Interviewer: How does a small helical binder grip a surface where acidic side chains lie among hydrophobic ones and exposed backbone? That is the problem posed by this site on glycine cleavage system H protein, from the FCB group.

The target is: MSNVPEDLRYTDTHEWVKYLGDGEYMMGLTFYAQDQMGEIVMVEFPGLNEYGIGDVMGSLEAVKTAEDFYAPFDCRVARVNEALEDEPALINEDCYGRGWLVVVRTDDPSAFEGLKTAQEYSEFIGE

The 84-residue starting binder is: GPLPPMTPEEFDRRVKALFAEHRRRFRALKEEQDARQLEAYRRNGGRPTPEARRIYREYLRAHARVRAELQRRAAALLDRYENQ

Modelled complex:
Amino acid sequence: MSNVPEDLRYTDTHEWVKYLGDGEYMMGLTFYAQDQMGEIVMVEFPGLNEYGIGDVMGSLEAVKTAEDFYAPFDCRVARVNEALEDEPALINEDCYGRGWLVVVRTDDPSAFEGLKTAQEYSEFIGE
Amino acid sequence: GPLPPMTPEEFDRRVKALFAEHRRRFRALKEEQDARQLEAYRRNGGRPTPEARRIYREYLRAHARVRAELQRRAAALLDRYENQ
């Protein structure tokens, strides 16, 4: 399968989600999505607020295109990856690692279990 | 008349300048939205309100307009560089 890690969950809007423990979840952009965008030159982050599922949390800006990224479930933003202010291309270079976008908290862990598996996401992007 | 061909170095400078300009505009919009939303929450005991949601939607619309301008200018700059 083309760079879709088995241990993550995925959204219809091309975010990956990783459980960190203690009700915290890390989120970032999938390899598929960053590949489609090309080099990302700017990231706009959410505030440390509450978001409902599907709310716009921020944006990713490339020379050729721009995309929003969205709350994967009802959540509250705990922190953002401030390294991306100086090095937004980390999203292209290491989207599943150093290129993470936000960490969120939720009171409803079943929301995470409802996200797509790697296999479901691979089928969703036609891979 | 036609401008001289842009070097890769000049293209990089113009891309950086264009995005830096728009980063300042996005930041200003977000700061205003955060301040308005915080005030709305403070007036209502920290609870979400229709006013707070309206402020957020106004921000999203304003942000979308700035993004559209950035993307149009970025596309024009890229096209000029690639087809010179």

Designer: Its two helices lie across the target's strands and loops, where any charge they bury needs a partner. All structures and binding outcomes here are computed predictions, not measurements.

Interviewer: The binder's loop residue Pro48 has no steady contact. How does P48Y alter the interaction?

Designer: It is predicted to enhance it, giving a new running best. Tyr48 rests against the target's Glu50, and binder Tyr56 gains contacts with target Gly47 and Leu48. The larger ring probably bridges a gap proline cannot.

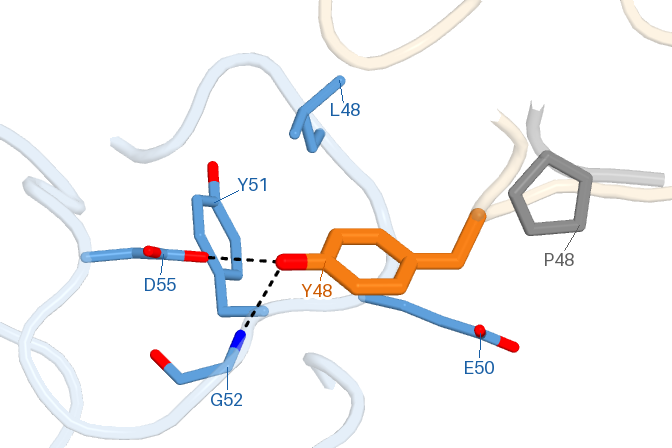
P48Y near target Leu48 and Glu50, with the old side chain gray, the new one orange and target residues blue. Each close-up shows one of several predicted models, with close polar atoms joined by dashes; some don't hold up in repeat predictions, and the text doesn't count them.

Interviewer: Tyr59, on the second helix, grazes the target's Glu44. How does Y59R compare with the running best?

Designer: It is predicted to bind more weakly. Arginine only brushes the target's loop around Phe45, forming no salt bridge, and the contacts just gained disappear.

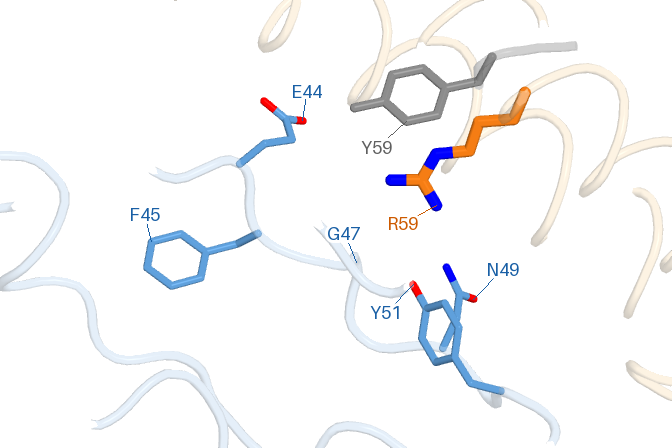
Y59R with target Glu44, Phe45 and Tyr51.

Interviewer: On that helix, Arg67 pairs with target Glu61 and Asp68 and touches Ser59 and Ala66, while Glu82 has no steady partner. Does R67Y+E82Y impair binding?

Designer: Yes, severely in the prediction, and no reliable pose emerges. Losing two salt bridges is the likely cause, though the mutations aren't separated.

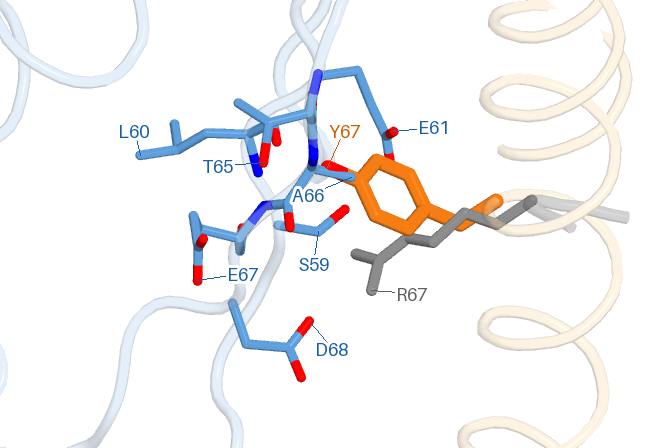
R67Y, overlaid on the earlier design's pose, with target Glu61 and Asp68.

Interviewer: R67K+L70I changes the same arginine and Leu70, which skims target Met42. Does it damage binding?

Designer: It does; predicted binding suffers badly, and the placement is uncertain. Lysine keeps the charge but may not span two carboxylates as arginine can. Isoleucine could also contribute.

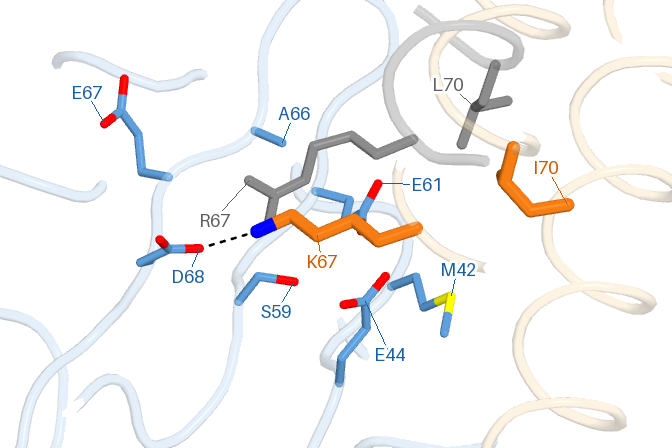
R67K+L70I with target Met42, Glu61 and Asp68.

Interviewer: His63, also on the second helix, lies against target Glu44. Does H63K make a better binder?

Designer: No, a much worse one by prediction, with no trustworthy pose. Apparently a positive charge near that acid isn't sufficient.

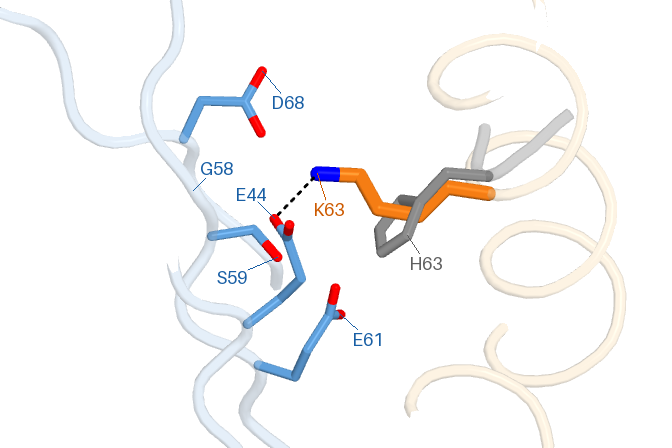
H63K with target Glu44 and Asp68.

Interviewer: Gln37 on the first helix and Ala52 on the second both graze target Leu48. What does Q37E+A52E do to the interaction?

Designer: It diminishes the predicted interaction and leaves the pose unresolved. Added carboxylates plausibly suit neither the leucine nor the acidic surroundings.

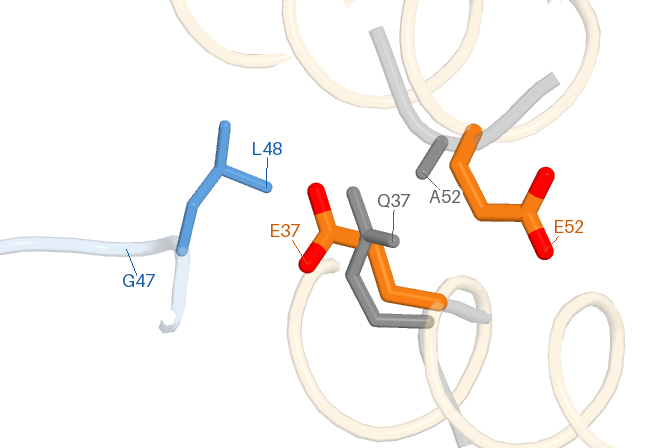
Q37E+A52E, overlaid on the earlier design's pose, with target Gly47 and Leu48.

Interviewer: Gln71, on the second helix, hydrogen-bonds to target Glu61. How does Q71T compare?

Designer: Binding is expected to be weaker than the running best's, with the pose in doubt. Threonine is probably too short to reach the glutamate.

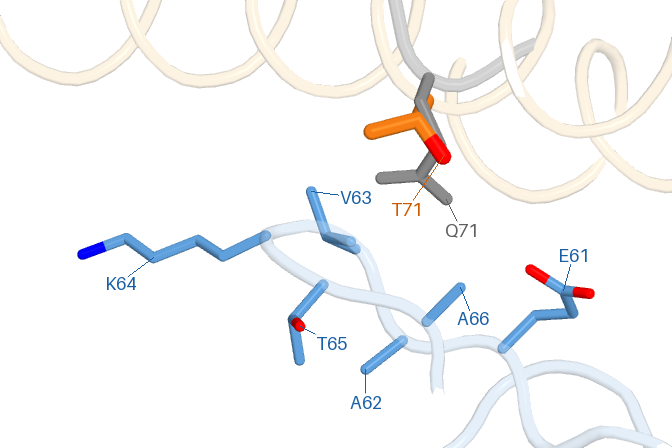
Q71T with target Glu61 and Ala66.

Interviewer: The binder's loop residue Arg47 has no lasting contact. Does R47E impair binding?

Designer: Yes, in the model, which finds no dependable pose. No lost contact explains it, although the reversed charge might repel this acidic target.

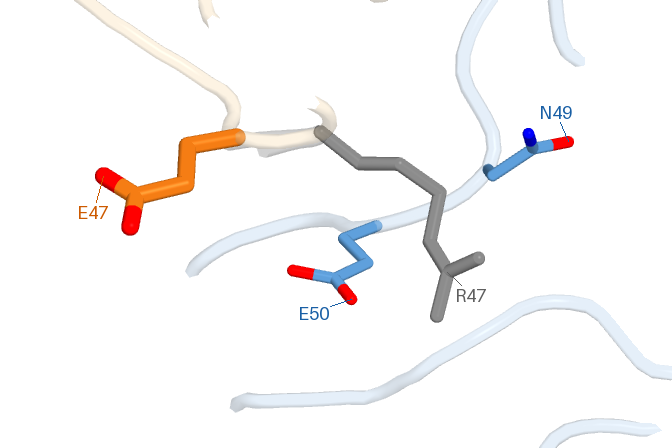
R47E, overlaid on the earlier design's pose, with target Asn49 and Glu50.

Interviewer: Back to Gln71 and its hydrogen bond to target Glu61. Does Q71R damage binding?

Designer: It doesn't; predicted binding improves, and this becomes the running best. Arg71 forms a salt bridge with Glu61, hydrogen-bonds to the target's backbone at Ala62, Val63 and Thr65, and lies against Thr65 and Ala66. Its reach and multiple hydrogen-bond donors seem well matched to this loop.

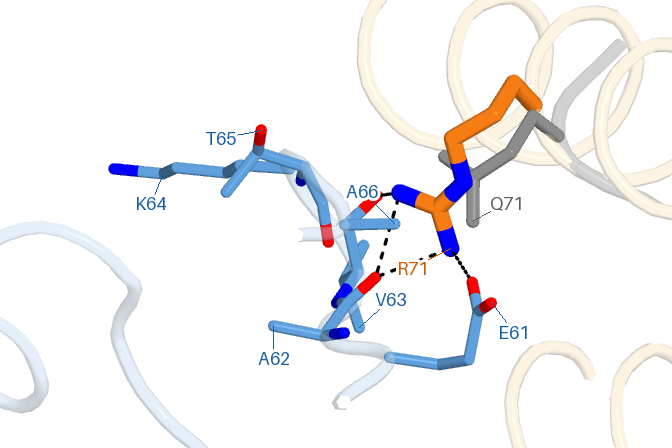
Q71R with target Glu61, Ala62, Val63 and Thr65.

Interviewer: Binder Tyr59 and His63 now both touch target Glu44 lightly, and His63 also skims Ser59 and Glu61. Does Y59R+H63R make a better binder?

Designer: Yes, according to the prediction, and both mutations carry forward. Arg63 bridges the target's Glu44 and Asp68 and hydrogen-bonds to the Gly58 backbone, which lysine may be unable to do all at once. Arg59 makes only glancing contacts and was unfavorable alone earlier, so I suspect Arg63, although it is never tested singly.

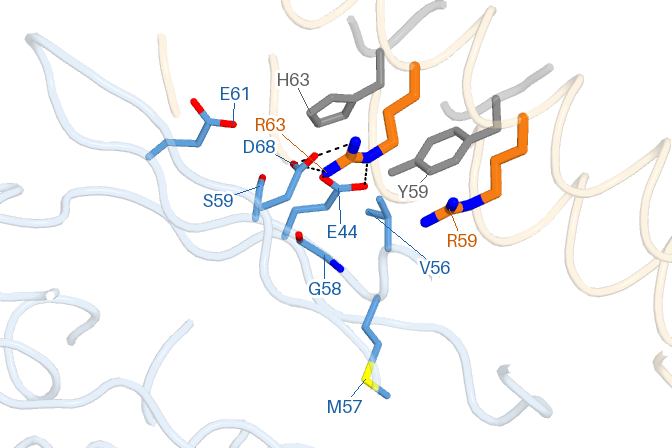
Y59R+H63R with target Glu44, Gly58 and Asp68.

Interviewer: Arg71 holds target Glu61 and the adjoining backbone. How does R71W alter the interaction?

Designer: The modelled interaction is greatly diminished, with no credible pose. Tryptophan is bulky, uncharged and has one side-chain donor, so it probably cannot replace that network.

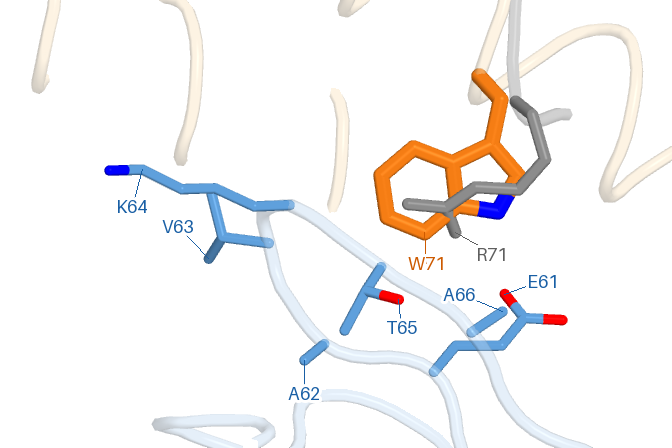
R71W with target Glu61, Ala62, Val63 and Thr65.

Interviewer: L70I+R71Q changes that arginine and Leu70, which now rests on target Glu61. How does this mutant compare?

Designer: It is predicted to bind more weakly than the running best. Gln71 keeps hydrogen bonds to the target's Glu61 and Ala62 backbone but loses the salt bridge, and Ile70 has no steady contact. Either loss could matter.

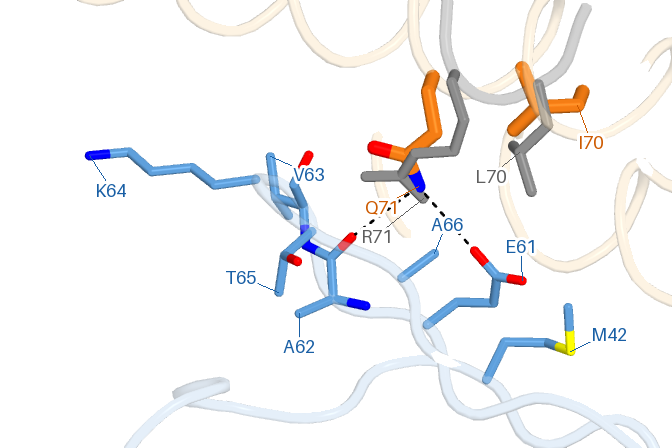
L70I+R71Q with target Glu61, Ala62 and Val63.

Interviewer: Phe19, on the first helix, nestles against target Val41, Met42, Glu61 and Ala62. Does F19Y impair binding?

Designer: Yes, predicted binding is heavily impaired. Tyrosine gains a hydrogen bond to the Ala62 backbone but keeps its packing only with Val41. The hydroxyl may fit poorly in this largely hydrophobic spot.

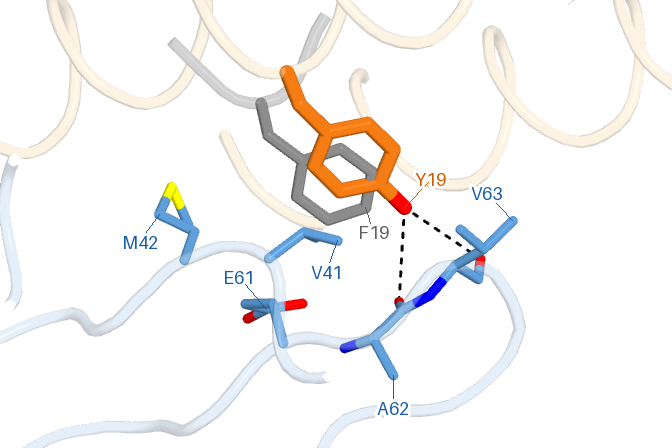
F19Y with target Val41, Met42, Glu61 and Ala62.

Interviewer: Binder Gln37 now grazes target Asn49, and Arg59 skims Glu44, Val56 and Met57. Does Q37I+R59Y damage binding?

Designer: It doesn't; computed binding improves, making this the running best. Ile37 packs against target Leu48, and the restored Tyr59 hydrogen-bonds to Glu44. Binder Asp34 also engages Leu48, and Tyr41 bonds to target Glu50. Hydrophobic contact with the leucine plausibly helps, but neither mutation can take sole credit.

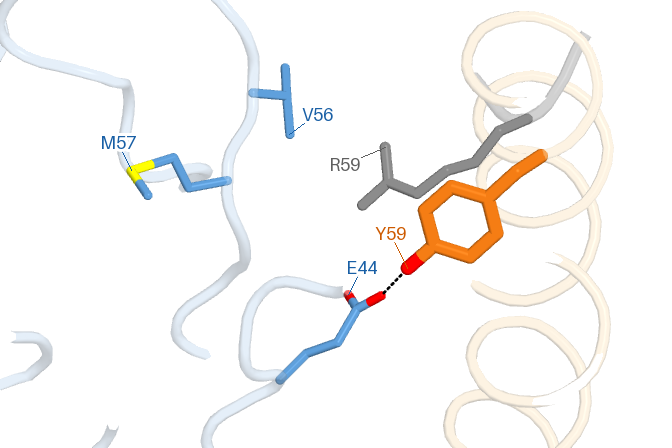
R59Y with target Glu44, Val56 and Met57.

Interviewer: Asp34, on the first helix, touches target Gly47 and Leu48 and bonds to the latter's backbone. Tyr56, on the second, touches Asn49 and Asp55 and bonds to the Val56 backbone. Does D34E+Y56W make a better binder?

Designer: No, the prediction is a worse one. Glu34 still touches Leu48, and Trp56 lies against target Gly47, Asn49 and Tyr51, but both backbone hydrogen bonds vanish. The larger side chains probably miss the geometry those bonds need.

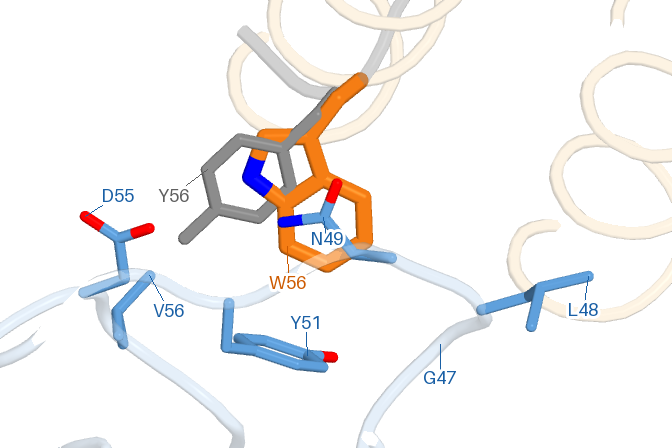
Y56W with target Asn49, Tyr51 and Val56.

Interviewer: In this running best, Phe19 has the same four target partners. How does F19Y alter the interaction here?

Designer: The predicted interaction is diminished, less sharply than before. Tyr19 packs against target Val41, Met42 and Glu61 and bonds to the Ala62 backbone, while binder Arg71 loses its bond to Thr65. In both backgrounds, the extra hydrogen bond seems not to repay the disturbed contacts.

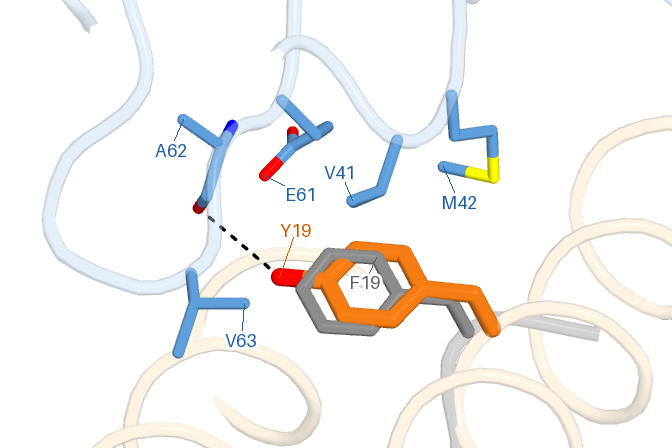
F19Y with target Val41, Met42, Glu61 and Ala62.

Interviewer: Which design comes out best overall?

Designer: The one carrying Q37I+P48Y+H63R+Q71R, with Tyr59 restored. It is predicted to bind far better than the start, with a confidently modelled interface.

Its sequence is: GPLPPMTPEEFDRRVKALFAEHRRRFRALKEEQDARILEAYRRNGGRYTPEARRIYREYLRARARVRAELRRRAAALLDRYENQ

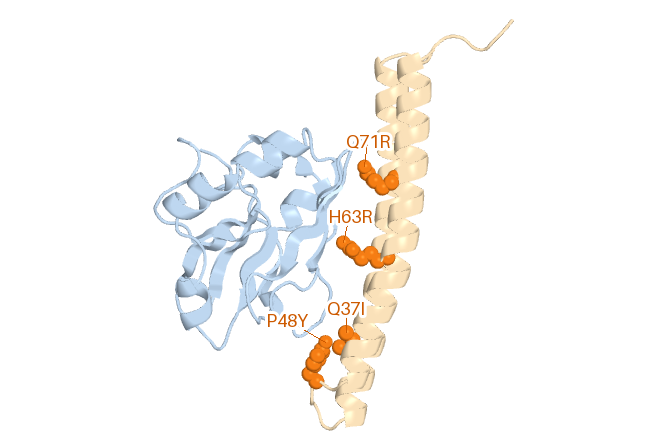
The final complex, with the target pale blue, the binder pale orange and side chains that differ from the start as orange spheres.

Interviewer: So what does this target want from a binder?

Designer: The predictions favor arginines at binder positions 63, 67 and 71, facing the target's Glu44, Glu61, Asp68 and nearby backbone. They favor phenylalanine at 19, against target Val41 and Met42, and tyrosine at 48, against Glu50. The best design also has a hydrophobic residue at 37 for target Leu48, and Asp34, Tyr56 and Tyr59 as hydrogen-bond partners, though that evidence comes mostly from paired mutations.

They disfavor lysine in place of those arginines at 63 or 67, short or aromatic residues at 71, a hydroxyl on the ring at 19, and new acids near the target's loop from Gly47 to Glu50. Positive charge appears to pay most where its shape lets it reach several partners at once.